The target was tRNA(Ile2) 2-agmatinylcytidine synthetase TiaS from Euryarchaeota, possibly a single domain of it: MTIYIALDDTDMPESPGTGRLARELFNLLEKRYPAFAITRHQLYVHPDIPYTSHNSAAVIHLHSFNDADKDRLFEEIASFVKSHAAPGSDPGICMAEHDLVIPSIILFGKEAKSTVLTMEQANTLAFHTATRLIGLDGTRGGIIGALAAVGLAASGSDGRYIQFGNIRSLHGQAEIHELKEAGIISVFSTDGRSVHAGNVHFRKFPQPMRINHNPVLFVSEDRGSWNLERRD

The starting design was an 80-residue minibinder: DKLLDLADKAMKKIKKLVDENDKDEEKLYKDFEKFLKELEKEFKANGGTEEQFKFFSRGLKQLFKDEIEVFKFQKAMNAQ

The site ran from a target helix bearing P103, L107 and K110, with T115 in a nearby loop, to a largely hydrophobic patch around F188, I211 and V216. Binder helix 1 lay against the P103 end, while helix 3 stretched from T115 to F188. All structures and binding effects here came from prediction, not laboratory measurement.

## Candidate 1: position 11

The mutant with M to L at position 11 was predicted to bind far less avidly than the starting design. Methionine had nestled against target P103, I106 and L107, whereas leucine left the complex without a reliable pose. Both are hydrophobic, so the spot probably needed methionine's flexible, unbranched shape.

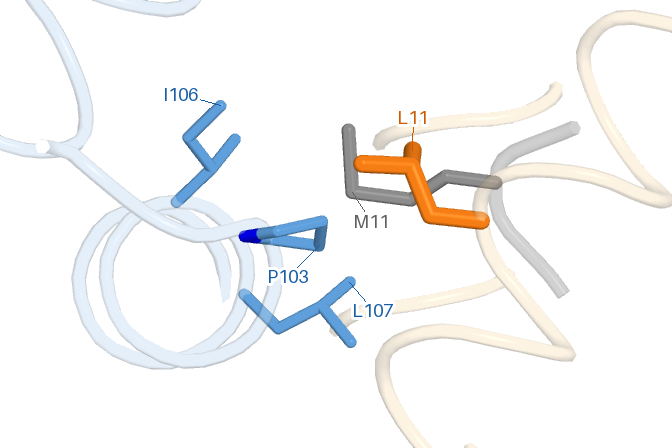
M to L at position 11 beside target P103, I106 and L107, with the old side chain gray, the new one orange and target residues blue. Here and below, any dashes link polar atoms that lie close in one sampled model; the discussion ignores those that don't recur across predictions.

## Candidate 2: position 66

With D to E at position 66, the binder was expected to be much inferior. Aspartate had formed a salt bridge with target K110, and the mutant could not be docked with confidence. Glutamate kept the charge, suggesting that its extra carbon misplaced the carboxylate.

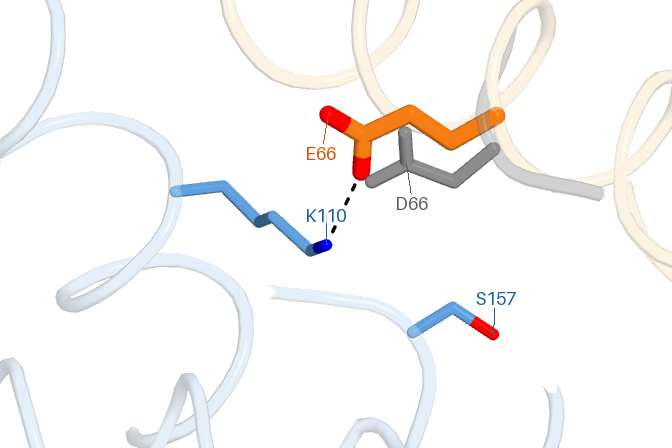
D to E at position 66, with target K110 and S157.

## Candidate 3: positions 59 and 74

Set against the best design so far, G to K at position 59 plus Q to N at position 74 lost heavily in predicted binding. Glycine had grazed target L107, K110 and E111, and glutamine had brushed N212; afterwards no dependable pose emerged. Lysine may have crowded the target helix, but the two effects could not be separated.

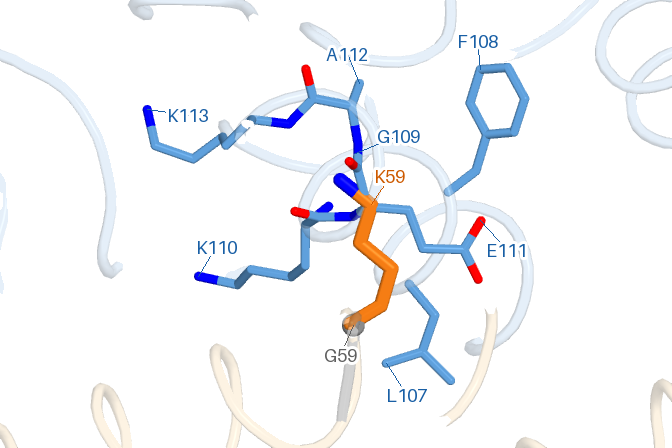
G to K at position 59, laid onto the earlier pose, with target residues L107 through K113.

## Candidate 4: position 70

Modelled binding with V to N at position 70 worsened sharply. Valine had rested against target N212, while asparagine only skimmed S157, I211 and N212. A polar amide apparently could not replace that compact nonpolar contact.

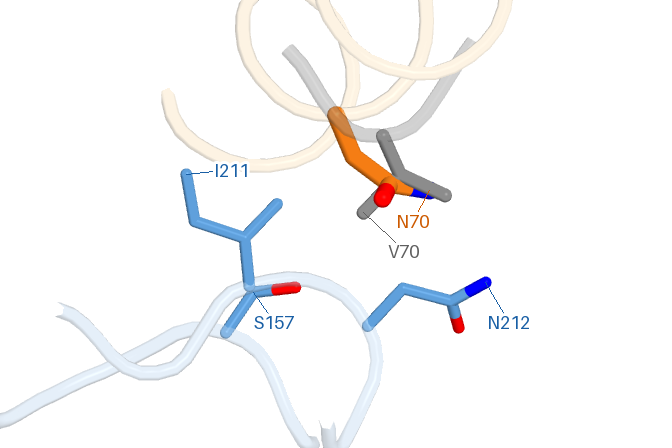
V to N at position 70, with target S157, I211 and N212.

## Candidate 5: position 58

With R to K at position 58, the modelled complex seemed more tightly bound, and this became the best design so far. Arginine's hydrogen bond to target T115 gave way to lysine's faint contact with S114 and T115. Elsewhere, binder Q62 gained target K113 and binder F73 gained N214, while binder L4 lost I102. The benefit may have come from a resettling of helix 3.

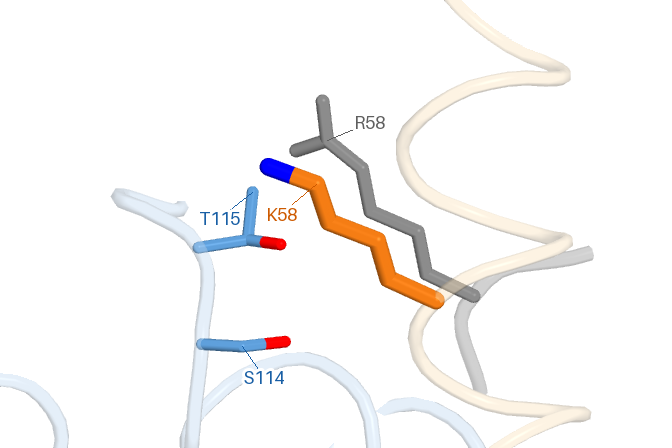
R to K at position 58, with target S114 and T115.

## Candidate 6: position 8

Given D to L at position 8, the binder was predicted to engage the target far less readily. Aspartate had leaned on target P103, and leucine yielded no trustworthy pose. Leucine might seem a natural partner for proline, so the lost contact alone did not explain this.

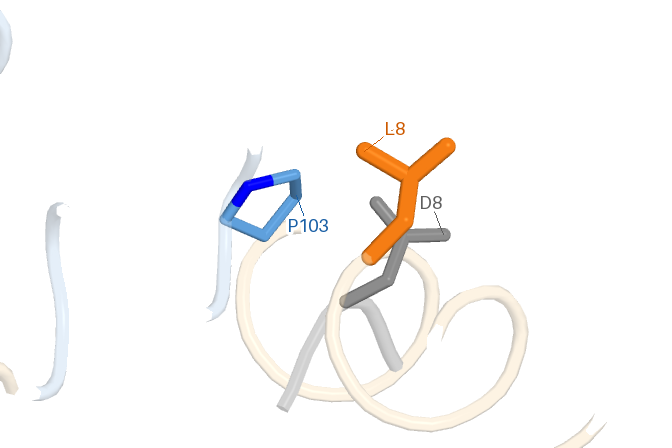
D to L at position 8, with target P103.

## Candidate 7: position 74

The mutant with Q to Y at position 74 was expected to bind much less avidly than the best design so far. Glutamine had only a glancing contact with target N212, yet tyrosine left the binder's placement uncertain. So light a contact offered no clear explanation.

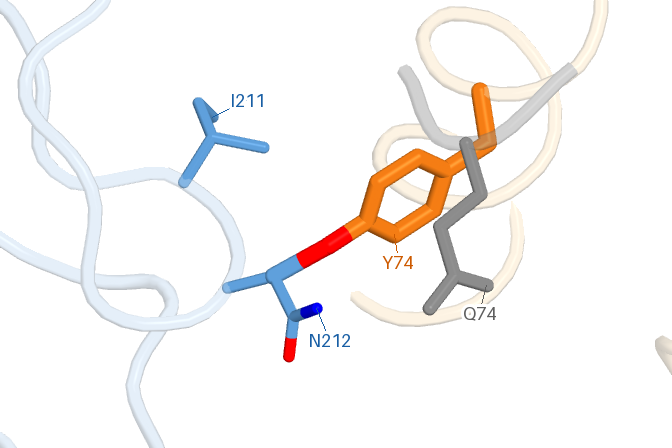
Q to Y at position 74, with target I211 and N212.

## Candidate 8: position 4

With L to N at position 4, the binder was predicted to be superior, and the mutation was kept. Leucine had by then only brushed target S104 and L125. Asparagine settled against I102, P103 and S104, hydrogen-bonding to both the backbone and side chain of S104. A small amide probably suited the polar groups exposed near the start of this target helix.

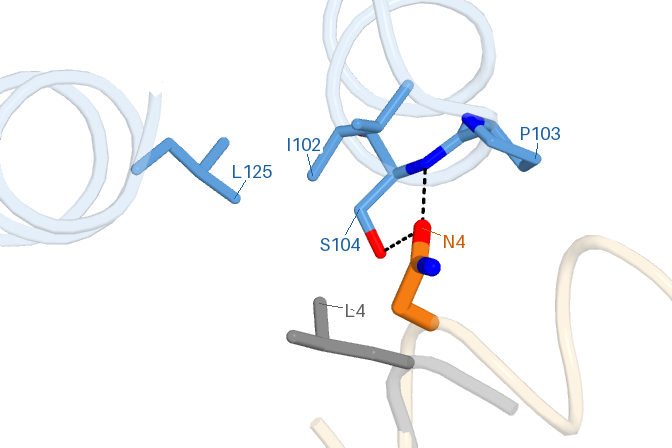
L to N at position 4, with target I102, P103, S104 and L125.

## Candidate 9: position 59

Comparing G to S at position 59 with the best design so far, predicted binding favored the latter by a wide margin. Glycine had lain close to target L107, K110 and E111, and serine gave no credible pose. Together with the earlier lysine variant, this suggested there was no room for a side chain.

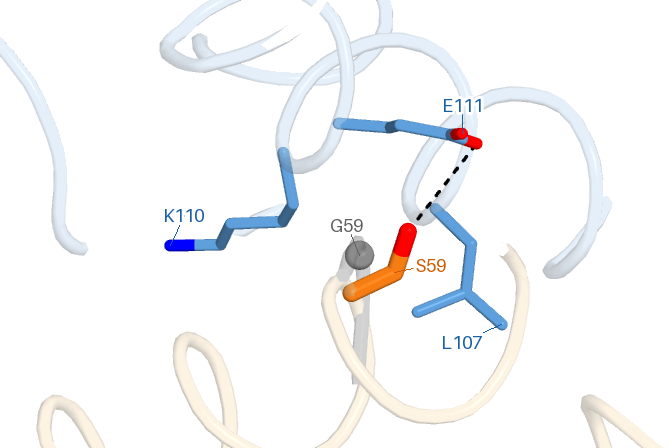
G to S at position 59, with target L107, K110 and E111.

## Candidate 10: positions 55 and 63

Computed binding with F to L at position 55 and L to V at position 63 improved, and both were carried forward. Phenylalanine had contacted target T115, while its replacement reached E111, T115 and L117. At position 63, a marginal contact with target K110 became firm packing. Smaller hydrophobic side chains may have let helix 3 sit more snugly, though neither mutation could be credited alone.

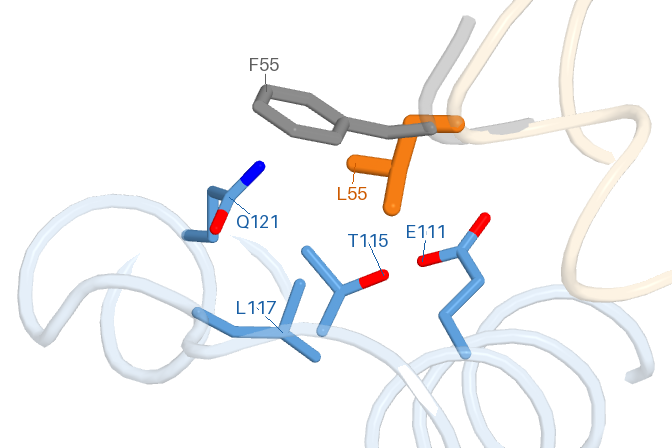
F to L at position 55, with target E111, T115, L117 and Q121.

## Candidate 11: position 60

With L to N at position 60, the predicted complex seemed far more loosely bound. Leucine had pressed against target L107, and asparagine produced no convincing pose. An amide was probably a poor partner for that nonpolar side chain.

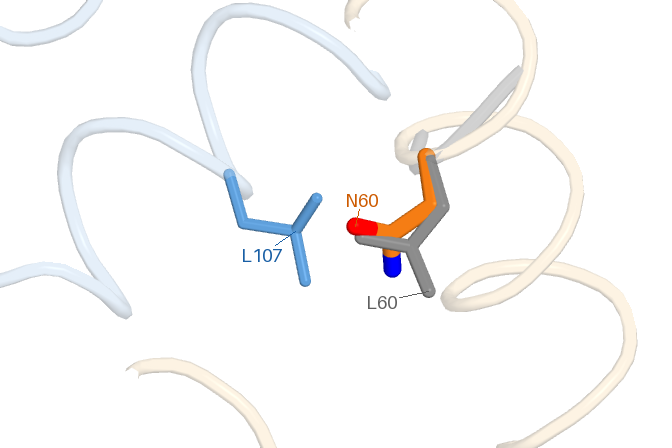
L to N at position 60, laid onto the earlier pose, with target L107.

## Candidate 12: position 8

Carrying D to E at position 8, the binder was expected to bind about as before, and aspartate stayed. Both acids rested on target P103, and binder M11 regained a contact with target L107. Given the leucine result, charge or polarity seemed to matter more here than length.

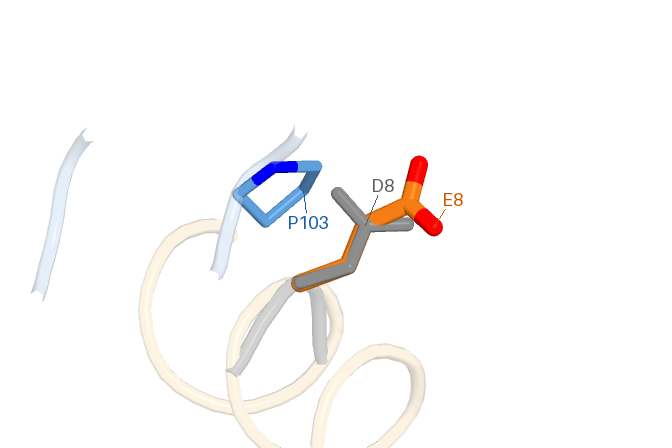
D to E at position 8, with target P103.

## Candidate 13: position 76

The mutant with A to I at position 76 was predicted to bind about as well as the best design so far, and was not adopted. Isoleucine kept alanine's contact with target F188 and added G192. There appeared to be room for extra bulk, but little reward.

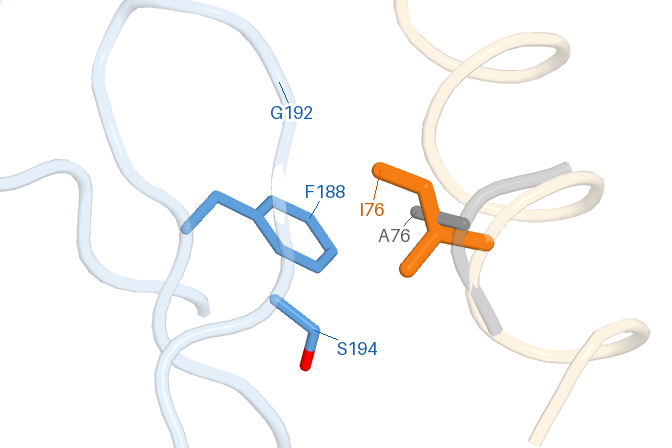
A to I at position 76, with target F188, G192 and S194.

## Candidate 14: position 56

With F to M at position 56, the binder was modelled as roughly equivalent, so phenylalanine remained. Both side chains lay against target L107, which suggested a need for nonpolar surface more than for an aromatic ring.

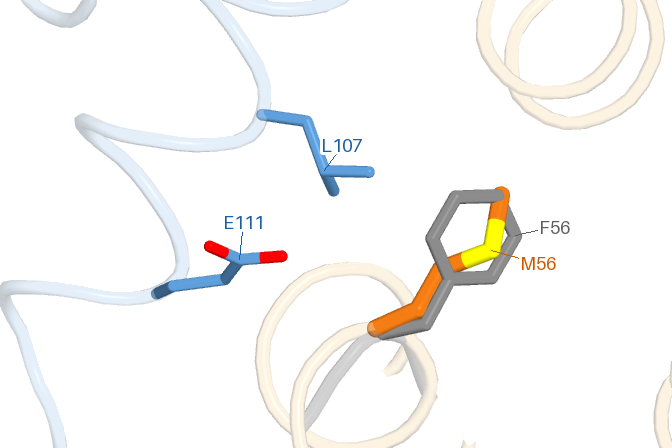
F to M at position 56, with target L107 and E111.

## Candidate 15: position 55

L to V at position 55 roughly tied with the best design so far in predicted binding, and leucine was retained. The shorter valine still met target E111 and T115 but lost L117, so that contact appeared dispensable.

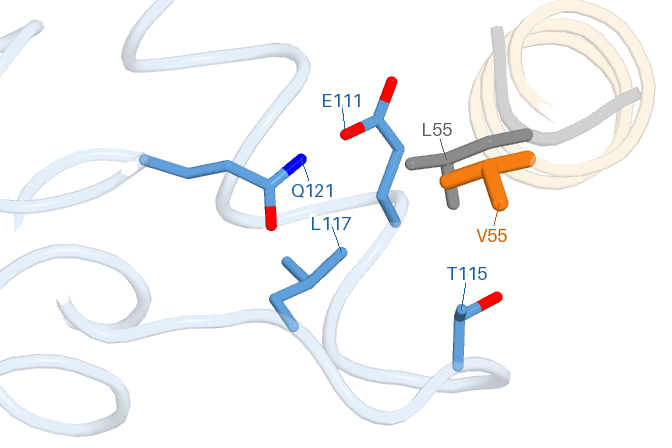
L to V at position 55, with target E111, T115, L117 and Q121.

## Candidate 16: position 13

Computed binding with K to E at position 13 held about level, and the mutation was not kept. Neither side chain contacted the target consistently, which probably explained why reversing the charge mattered so little.

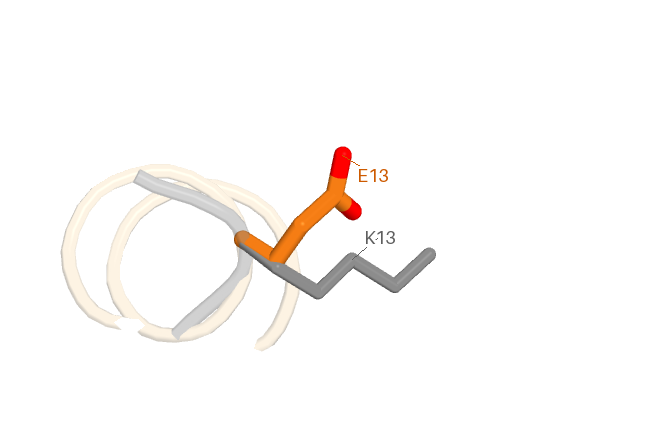
K to E at position 13, with no target residue near enough to be drawn.

## The resulting design

Candidate 10 was the best overall, combining L to N at position 4, F to L at position 55, R to K at position 58 and L to V at position 63. Its interface was modelled with confidence, and its predicted binding was far better than the starting design's.

Its sequence was: DKLNDLADKAMKKIKKLVDENDKDEEKLYKDFEKFLKELEKEFKANGGTEEQFKLFSKGLKQVFKDEIEVFKFQKAMNAQ

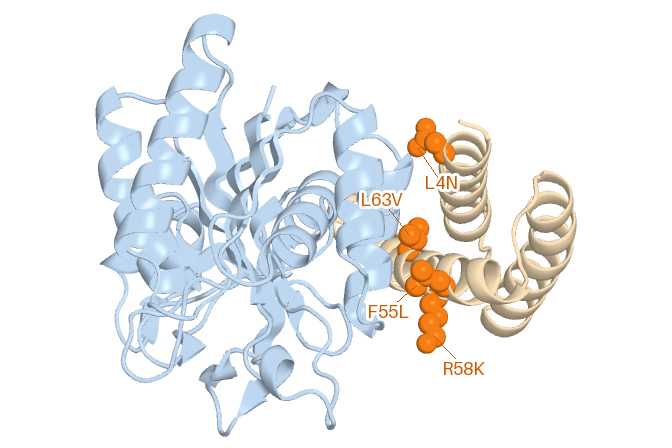
The whole final complex, with the target pale blue, the binder pale orange and side chains that differ from the start as orange spheres.

## What the target wants

On binder helix 1, the predictions favored asparagine at position 4 to hydrogen-bond with target S104, either acidic residue at position 8 beside P103, and methionine at position 11 against P103 and I106.

On helix 3, they favored hydrophobic side chains at positions 56 and 60 over target L107, glycine at 59, aspartate at 66 to pair with K110, and valine at 70 against N212. Lysine was preferred to arginine at 58, and the smaller aliphatic residues at 55 and 63 were favored as a pair. Binder F73 made broad contact with the target's F188, I211 and V216 patch, but was never varied. Positions 13, 55, 56 and 76 tolerated the alternatives tried with little predicted change.

The predictions argued against a side chain at position 59, leucine at 8 or 11, asparagine at 60 or 70, glutamate at 66 and tyrosine at 74. At positions 11 and 66, even conservative swaps carried a large predicted cost, so shape and reach appeared to matter alongside chemical class.